The target was a cupin domain-containing protein from Amycolatopsis.

Target sequence (residues cited without a prefix): MSLVTLSEAPAIDNNNGFVFRPLAVPSRGSTELAIWQLEVAPGAKSERHTVSKEEVFLLRAGSISIEVGDEAHSPAVGDAVILPPETPLLLSNPGDEPAVLTVCTSRGIEGKLNGMVIAPPWAQ

Starting antibody Fv (heavy chain H: and light chain L:, each numbered sequentially): VH: EVKLEESGAELVRPGASVTLSCAASGYSITKHQMHWVKQPPVGGLEWIGTLNAGFGKKAYNQNFKGRATLTADKSSSTAYMELRSLTSEDSAVYYCTRGYGESAFSPFPHPMAYWGQGTSVTVSS VL: DIQMTQSPSSLSASLGGKVTITCQSSQDIFFLLGWYQHKPGKGPRLLIHYTSKLLPDIPSRFSGSGSGRDYSFSISNLEPEDTATYYCLQGGNGHGTFGAGTKLELK

Co-folded model of the target and the binder:
Amino acid sequence: MSLVTLSEAPAIDNNNGFVFRPLAVPSRGSTELAIWQLEVAPGAKSERHTVSKEEVFLLRAGSISIEVGDEAHSPAVGDAVILPPETPLLLSNPGDEPAVLTVCTSRGIEGKLNGMVIAPPWAQ
Amino acid sequence: EVKLEESGAELVRPGASVTLSCAASGYSITKHQMHWVKQPPVGGLEWIGTLNAGFGKKAYNQNFKGRATLTADKSSSTAYMELRSLTSEDSAVYYCTRGYGESAFSPFPHPMAYWGQGTSVTVSS
Amino acid sequence: DIQMTQSPSSLSASLGGKVTITCQSSQDIFFLLGWYQHKPGKGPRLLIHYTSKLLPDIPSRFSGSGSGRDYSFSISNLEPEDTATYYCLQGGNGHGTFGAGTKLELK
């Protein structure tokens, strides 16, 4: 099936202000890519971590701070931020409204935090 | 060394409330989520709820929603569970337990690697 | 909430043998499942997280697998200390649900 719907995508909630909705991922029919929606609650902040493959963050609504290595970015709605492989990433929403992003990467991406390797559930 | 030290045994009457404590050491209580788990004398383990003390978000098992309240005191590094309107079915051992990962950001907040020794609660008429 | 159906409720097995325990969820839980050992007089012990990843110090004779709604846990080369109750726990969607447990006895 070529159409995947966001309305049928289950939510993965980390209880820390991040909600992931798998969209075009292998379990839903993709073969090369993994694409999900990410909602970031006001005041939420991620741990600084790396990923094994390139990620692209496309801001769809709200505001977000995205740190790529030592550089902090505040994209406008419609902008994209490119995260190279093995580059430190930190996401935070300092604003008062939810931020909504589309995140795109290649199949098989893994995250790494303090030596622990994680295959993100939302990319499977 | 991560340690979770729970409060002592409780003997309470039906209809009363109890507050159990869980003193955490060896890590910052705001950097990991804390879970509470019930072990009844007969039957299996039951998750009660989870508190993210850093972000302030809580999640509760529907069976305990409205009767259980999870809180934490950052200055004393202590988590609390209040359980209200007790019945004999609440007689159990209650554990506090911390997630496995290095932070609350982990997609695995429920892998429960660190456990308190358990607090026995007996509800008797 | 997500329901977990754990099977069987009890097992009896011989030393050196192999057992398999299953858990089925009411919806996709995206590998967010762990396996726990619980012995009388002790607190539960996490053996496996994220479906198949062994905790440090857990022998490789313990294993886990699965995807979607269907998950399995196996113990090979059974030893006397494996007598315990085993539970799965799902952590999808921010909530937790234990399976009903499986009592394992060695005979």
């Amino acid at each position: 099936m070529s159409l995947v719907t966001l309305s049928e995508a289950p939510a993965i909630d980390n209880n820390n202000g991040f909600v992931f909705r798998p969209l075009a991922v292998p379990s839903r029919g993709s073969t090369e890519l993994a694409i999900w929606q990410l909602e970031v609650a006001p005041g939420a902040k991620s741990e600084r971590h790396t990923v094994s493959k390139e990620e692209v963050f496309l801001l769809r609504a709200g505001s977000i701070s995205i740190e790529v290595g030592d550089e902090a970015h505040s994209p406008a709605v419609g902008d994209a931020v490119i995260l190279p492989p093995e580059t430190p990433l930190l996401l935070s929403n300092p604003g008062d409204e939810p931020a909504v992003l589309t995140v795109c990467t290649s199949r098989g991406i893994e995250g790494k935090l303090n030596g622990m390797v994680i295959a993100p559930p939302w990319a499977q | 060394e991560v340690k979770l030290e729970e409060s002592g045994a409780e003997l309470v009457r039906p209809g009363a409330s109890v507050t159990l404590s869980c003193a955490a050491s060896g890590y910052s209580i705001t950097k990991h989520q804390m879970h509470w788990v019930k072990q009844p004398p007969v039957g299996g383990l039951e998750w009660i709820g989870t508190l993210n003390a850093g972000f302030g978000k809580k999640a509760y098992n529907q069976n305990f929603k409205g009767r259980a309240t999870l809180t934490a005191d950052k200055s004393s590094s202590t988590a609390y569970m209040e359980l209200r309107s007790l019945t004999s079915e609440d007689s159990a051992v209650y554990y506090c337990t911390r997630g496995y990962g290095e932070s609350a950001f982990s997609p695995f907040p429920h892998p429960m690697a660190y456990w308190g020794q358990g607090t026995s609660v007996t509800v008797s008429s | 909430d997500i329901q977990m159906t754990q099977s069987p409720s009890s097992l009896s097995a011989s030393l050196g043998g192999k057992v398999t325990i299953t858990c089925q969820s009411s919806q996709d839980i995206f590998f967010l499942l762990g396996w726990y050992q619980h012995k009388p007089g002790k607190g539960p012990r996490l053996l496996i997280h994220y479906t198949s990843k062994l905790l440090p110090d857990i022998p490789s004779r313990f294993s886990g697998s699965g995807s979607g709604r269907d998950y399995s846990f196996s113990i090979s080369n059974l030893e006397p200390e494996d007598t315990a109750t085993y539970y799965c726990l799902q952590g999808g969607n921010g909530h937790g649900t234990f399976g009903a447990g499986t009592k394992l006895e060695l005979k």

All structures and outcomes below are computational predictions, and none has been tested experimentally.

## Step 1

The H:A59Y, H:S106T, H:P109W variant's predicted affinity for the target decreased, and the starting sequence remained the working design. In CDR-H2, H:Tyr59 packed against Asp13 and Asn15, where alanine had only grazed Asn15. In CDR-H3, H:Thr106 made a backbone hydrogen bond to Asn14, while H:Trp109, like the proline, found no steady partner. Lost packing of H:Lys57 on Asn15 and H:Tyr100 on Met116 may have outweighed the gains.

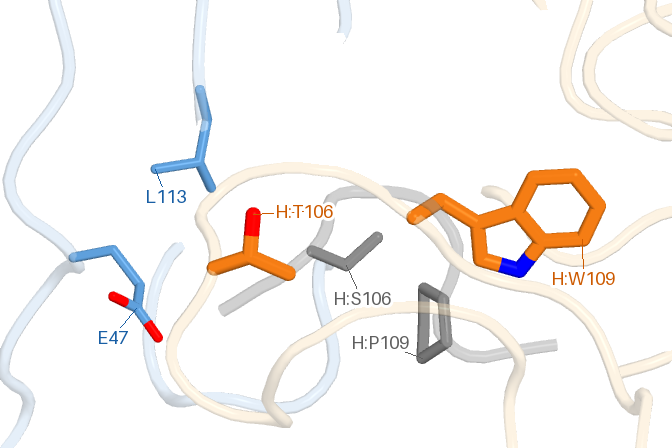
H:S106T and H:P109W near Glu47 and Leu113, with the old binder overlaid on the new pose (old side chains gray, new ones orange, target residues blue). These views use one predicted model apiece and draw its polar contacts as dashes; the discussion ignores those that don't recur across predictions.

## Step 2

For L:F30Y, L:G91D and L:N93I, the predicted binding outlook was positive, and this variant became the working design. In CDR-L1, L:Tyr30 kept the phenylalanine's contacts with Pro10, Ile12 and Pro22 and added Pro121. In CDR-L3, L:Ile93 packed on Ile12, replacing a polar residue that had hardly engaged the target; position L:91 stayed out of steady contact. Better coverage of this nonpolar patch was a plausible cause.

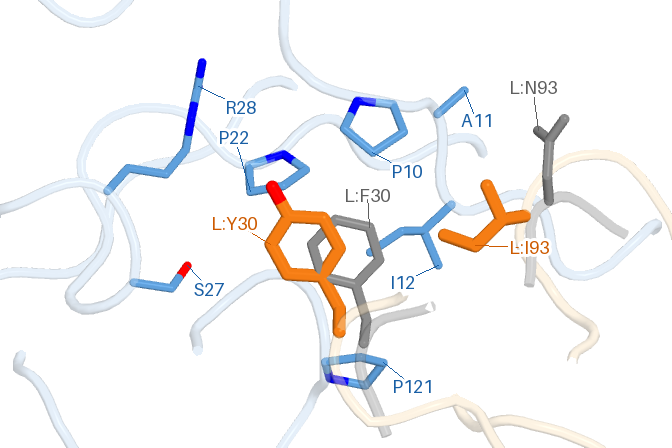
L:F30Y and L:N93I with Pro10, Ile12, Pro22 and Pro121.

## Step 3

In this binder, H:K57E, H:G101Q and L:Y50I were predicted to reduce binding sharply, and were discarded. H:Glu57 lost the lysine's salt bridge to Asp13 and placed a like charge in its stead. In CDR-L2, L:Ile50 retained Ile118 but gave up the tyrosine's packing on Ala119 and Pro121 and its hydrogen bond to the Ala119 backbone. H:Gln101 remained marginal. Either the charge reversal or the missing phenol could have been costly.

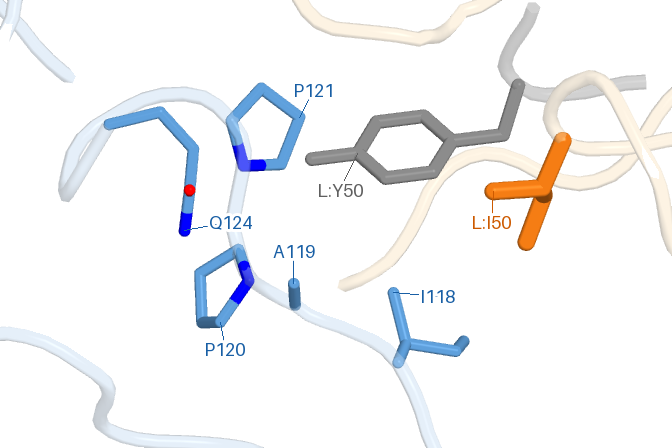
L:Y50I beside Ile118, Ala119 and Pro121.

## Step 4

Modelled binding after H:K57S and L:Y30L was weaker, so neither edit was kept. H:Ser57 hydrogen-bonded to Asn15 but could not replace the salt bridge to Asp13. L:Leu30 held Pro10, Ile12 and Pro22 while losing Pro121. Both shorter side chains thus appeared to preserve only part of the earlier role.

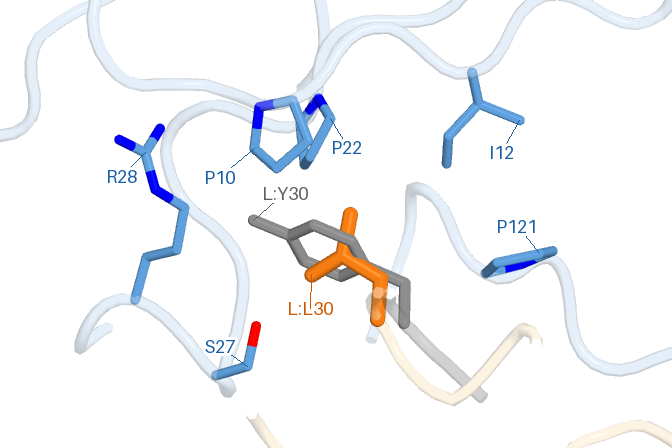
L:Y30L among Pro10, Ile12, Pro22 and Pro121.

## Step 5

L:D28R with L:G92D was evaluated for its effect on binding, and the prediction was unfavorable; the working design stood. L:Arg28 gained a contact with Ser27. However, L:Asp92 lost the glycine's backbone hydrogen bond with Asp13, and the Pro22 and Pro121 contacts of L:Tyr30 and L:Tyr50, respectively, disappeared. A carboxylate was probably ill suited to a site between nonpolar Ile12 and acidic Asp13.

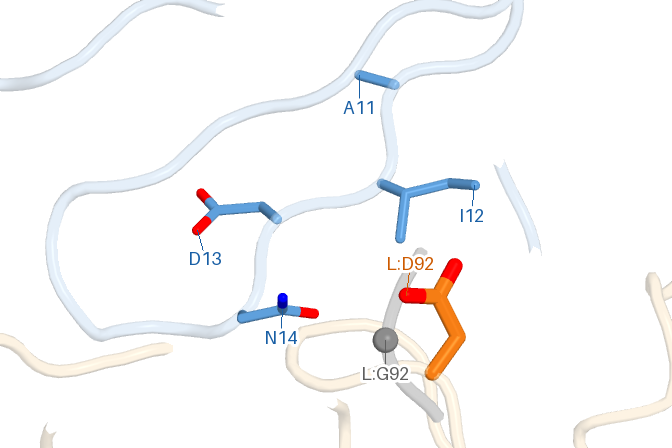
L:G92D next to Ile12 and Asp13.

## Step 6

With H:F55S, H:K58H and H:F108N applied, binding was expected to be greatly reduced, and the variant was dropped. H:Phe55 had rested on Asn16, Gly17 and Ala44, and H:Phe108 on Gly111, Leu113 and Ile118, whereas H:Lys58 had been peripheral. The variant could not be placed reliably, so its contacts were unknown. Exchanging two buried-contact aromatics for small polar residues probably removed too much packing.

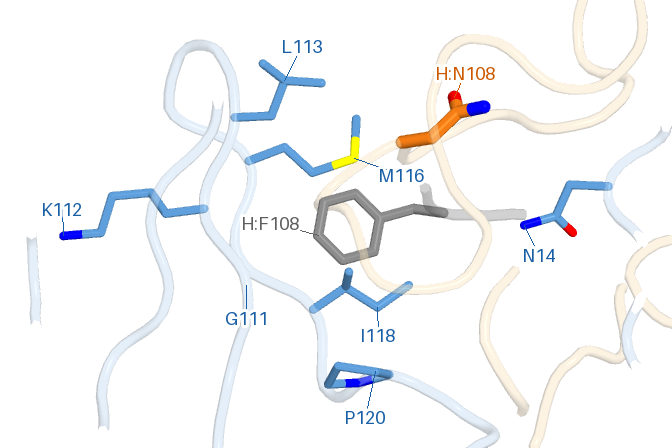
H:F108N near Gly111, Leu113 and Ile118, with the variant overlaid on the earlier design's pose.

## Step 7

The H:Y100P, H:S106K variant's computed affinity decreased, leaving the working design unchanged. H:Pro100 lost the tyrosine's contact with Met116. H:Lys106 gave up a backbone hydrogen bond to Asn16 and only brushed Asn14, Leu113 and Met116. Proline's restricted backbone and lysine's length may both have disturbed CDR-H3.

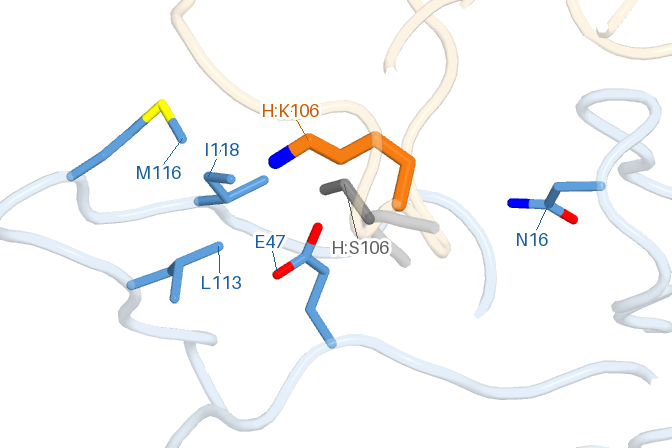
H:S106K with Asn16, Leu113 and Met116.

## Step 8

The modelled outlook for H:F55L with H:Y100R was negative, and both were set aside. H:Leu55 kept Asn16 and Ala44 but lost Gly17, suggesting that a flat ring covered this surface better. H:Arg100, like proline before it, failed to hold Met116. The H:Lys57 salt bridge to Asp13 and the H:Ser103 hydrogen bond to Glu47 also disappeared.

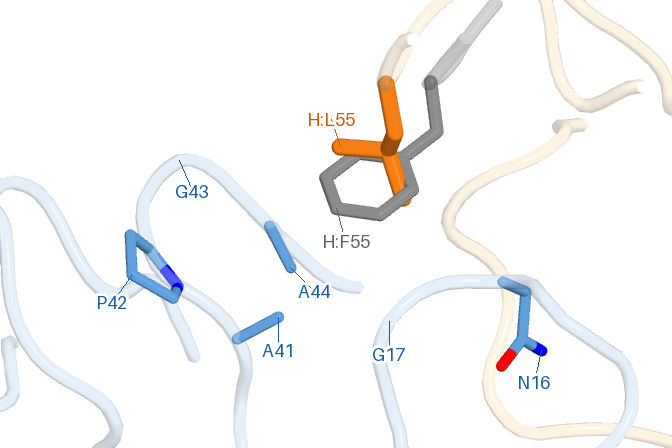
H:F55L against Asn16, Gly17 and Ala44.

## Step 9

In this binder, L:K53Y, L:G92F and L:G94L were predicted to boost binding, and all three entered the working design. In CDR-L2, L:Tyr53 packed on Met116 and hydrogen-bonded to the Val117 backbone, where lysine had no longer made steady contact. L:Phe92 traded the glycine's hydrogen bond with Asp13 for packing on Ile12 and Pro121, and L:Leu94 reached Asn15. The added packing apparently outweighed L:Tyr30's loss of Pro10 and Pro22. Together with step 5, this suggested that L:92 accepted nonpolar bulk more readily than negative charge.

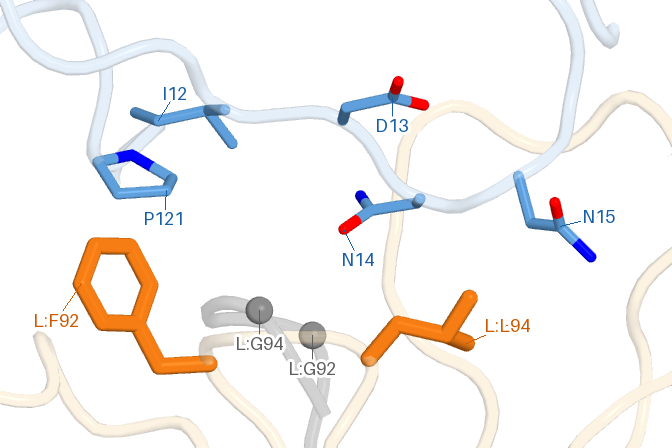
L:G92F and L:G94L with Ile12, Asn15 and Pro121, with the old binder overlaid on the new pose.

## Step 10

Predicted binding after H:S103Q, L:Y30R and L:L32A was weaker, and the variant was not retained. L:Arg30 hydrogen-bonded to Ser27 and kept Gln124, but both it and L:Ala32 lost contact with Pro121. Position H:103 was marginal before and after. Uncovering the proline ring from two positions was the likeliest cost.

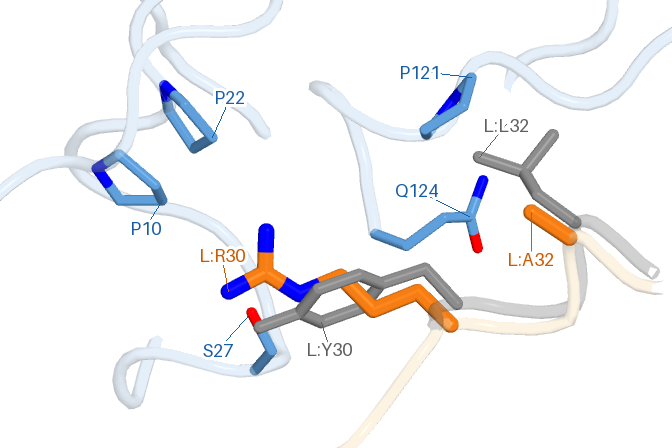
L:Y30R and L:L32A near Ser27, Pro121 and Gln124, with the old binder overlaid on the new pose.

## Step 11

H:Q33D, H:N52H and H:K57A were evaluated together, and the computed effect on binding was strongly unfavorable; none was kept. In CDR-H1, H:Asp33 lost the glutamine's hydrogen bonds to Asn15 and the Asn14 backbone. H:His52 lost the asparagine's bond to the Asn15 backbone, and H:Ala57 still touched Asn15 but could not pair with Asp13. The edits appeared to dismantle the polar network holding this target loop.

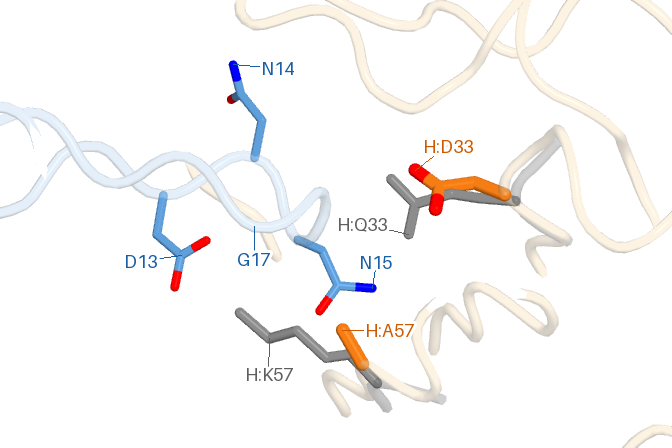
H:K57A and H:Q33D around Asp13, Asn14 and Asn15.

## Step 12

With H:H110N and L:F31K applied, modelled binding was enhanced, and the working design took both edits. Neither new residue touched the target steadily, and of the old ones only L:Phe31 had grazed Ala119. Elsewhere, H:Pro107 gained Phe18, H:Glu102 packed on Glu47 and H:Gln33 bonded to the Asn15 backbone, while two other contacts lapsed. The contacts gave no clear explanation, and the effect may have been indirect.

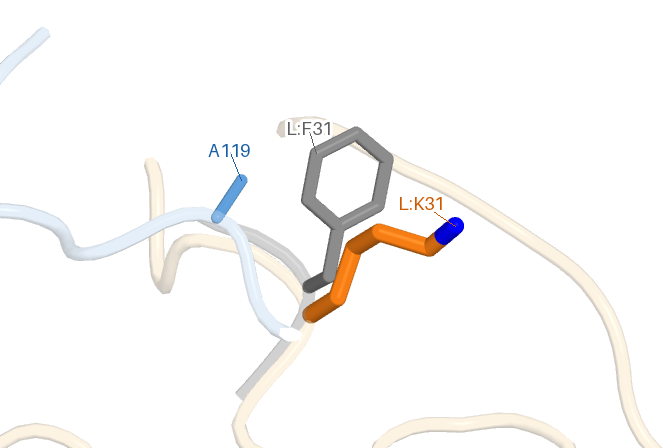
L:F31K near Ala119.

## Step 13

The H:T50N, H:F108I variant's predicted affinity was roughly maintained, and the working design was not replaced. Position H:50 only skimmed Asn15 in either form. H:Ile108 packed on Ile118, where phenylalanine had contacted Glu47, His49 and Leu113. Read alongside step 6, this suggested that H:108 needed a hydrophobic side chain, though not necessarily an aromatic one.

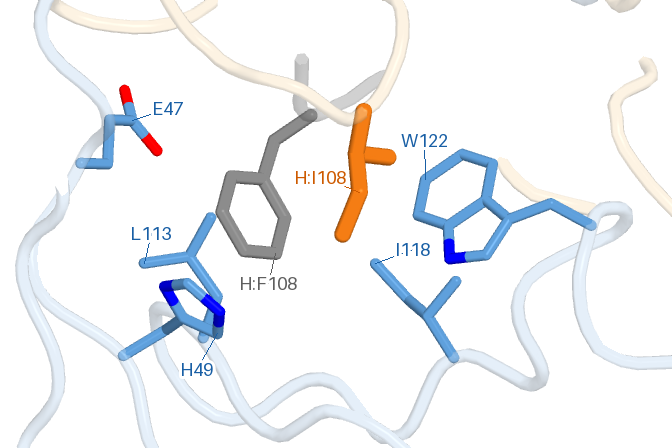
H:F108I among Glu47, His49, Leu113 and Ile118.

## Step 14

For H:S106G, L:L32K and L:Y50D, the computed binding outlook was strongly negative, and the edits were discarded. H:Gly106 kept the backbone bond to Asn16 but lost the serine's hydrogen bond and packing with Glu47. L:Lys32 lost Pro121, and L:Asp50 gave up the tyrosine's packing on Met116 and Ile118 and its bond to Ala119. Charged groups were probably a poor match for this nonpolar stretch.

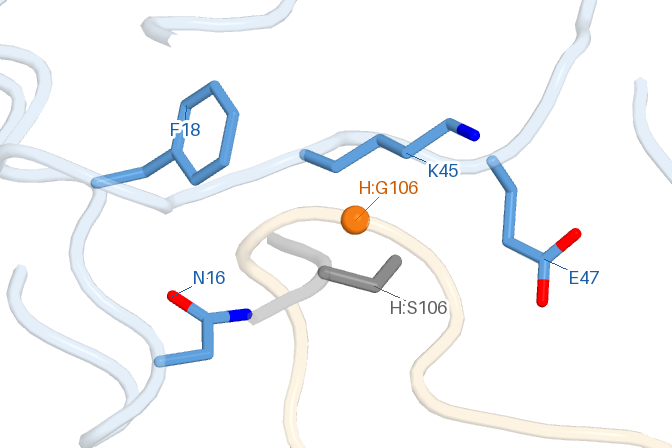
H:S106G with Asn16 and Glu47.

## Step 15

In this binder, H:P107M, L:L32H and L:H49W were predicted to reduce binding, and were not adopted. H:Met107 kept the proline's contacts with Phe18, Phe20 and Ser46, adding Trp122 and a backbone bond to Asn14. L:His32 held Pro121 and bonded to the Ala119 backbone, while framework L:Trp49 added Ile118 to Met116. These local gains did not explain the result. The pose shifted, however, and proline's rigidity may have mattered to CDR-H3.

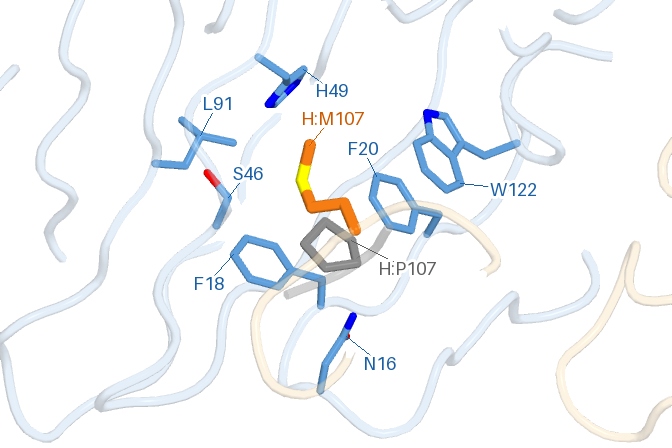
H:P107M with Phe18, Phe20, Ser46 and Trp122.

## Step 16

Binding after H:N52E and H:S106H was predicted to be much weaker, so the working design stood. H:Glu52 lost the hydrogen bond to the Asn15 backbone, and H:Gln33 also lost contacts with Asn15. H:His106 left Asn16 and Glu47 for Phe18, Phe20, Trp122 and His49. This rearrangement of CDR-H3 apparently did not compensate for the broken polar contacts.

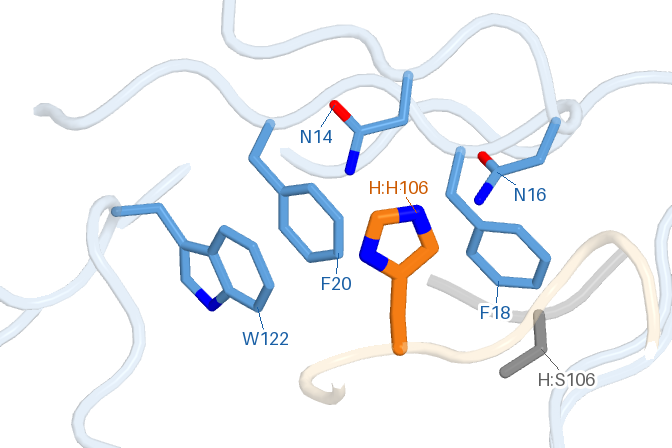
H:S106H near Asn16, Phe18, Phe20 and Trp122, with the old binder overlaid on the new pose.

## Step 17

H:G54Y with L:G96Y was evaluated for binding, and the prediction was favorable; both were carried forward. Neither glycine had contacted the target steadily. H:Tyr54 packed on Gly43, while L:Tyr96 only grazed Asn14. H:Phe55 regained Ala44, H:Phe105 reached Lys45 and L:Ile93 regained Ile12. Broader packing, particularly on the Gly43–Lys45 loop, may have offset the hydrogen bonds to Asn15 lost by H:Gln33 and H:Lys57.

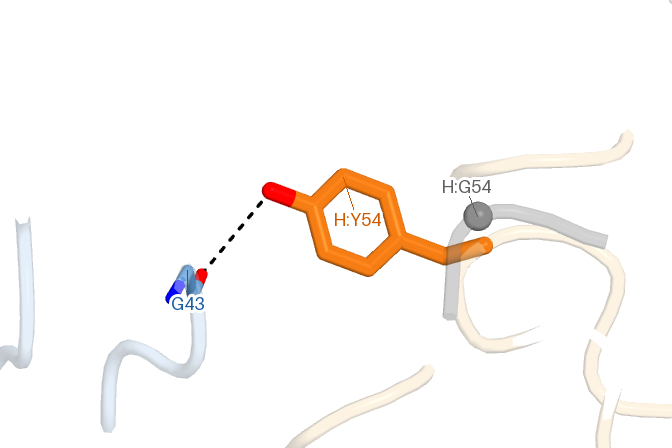
H:G54Y beside Gly43.

## What the predictions favored

The step 17 variant was the best overall, with a confidently modelled interface and far better predicted binding than the start. It carried H:G54Y, H:H110N, L:F30Y, L:F31K, L:K53Y, L:G91D, L:G92F, L:N93I, L:G94L and L:G96Y.

Final sequence: VH: EVKLEESGAELVRPGASVTLSCAASGYSITKHQMHWVKQPPVGGLEWIGTLNAYFGKKAYNQNFKGRATLTADKSSSTAYMELRSLTSEDSAVYYCTRGYGESAFSPFPNPMAYWGQGTSVTVSS VL: DIQMTQSPSSLSASLGGKVTITCQSSQDIYKLLGWYQHKPGKGPRLLIHYTSYLLPDIPSRFSGSGSGRDYSFSISNLEPEDTATYYCLQDFILHYTFGAGTKLELK

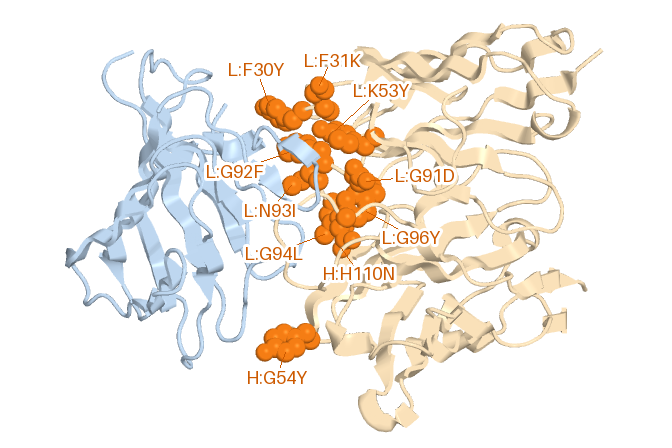
The final complex, with the target pale blue, the binder pale orange and side chains differing from the start as orange spheres.

Because edits were always combined, preferences at single positions remained inferences. The predictions favored aromatic and aliphatic cover on the target's nonpolar surface. Tyrosines at L:50 and L:53 both packed on the Met116–Ile118 strand and bonded to the backbone at Ala119 and Val117, respectively. L:Tyr30, L:Leu32 and L:Phe92 covered Pro121, and L:Phe92 and L:Ile93 covered Ile12. On the heavy chain, H:Tyr54 and H:Phe55 lay against the Ala41–Ala44 loop, H:Pro107 met Phe18 and Phe20, and a hydrophobic H:108 met Ile118.

The Asp13–Asn16 loop called for well-placed hydrogen-bonding partners, notably the neutral amides H:Gln33 and H:Asn52, with L:Leu94 packing alongside. Serine was preferred at H:106, where it linked Asn16 and Glu47. Every variant replacing H:Lys57 or H:Tyr100 fared worse, although the final model showed neither the Asp13 salt bridge nor a steady H:Tyr100 contact.

The predictions argued against acidic residues near the Asp13–Asn16 loop (H:33, H:52, H:57 and L:92), charged or small residues over Met116–Pro121, small polar replacements at H:55 and H:108, and added bulk at H:106 and H:107, even where it brought new contacts.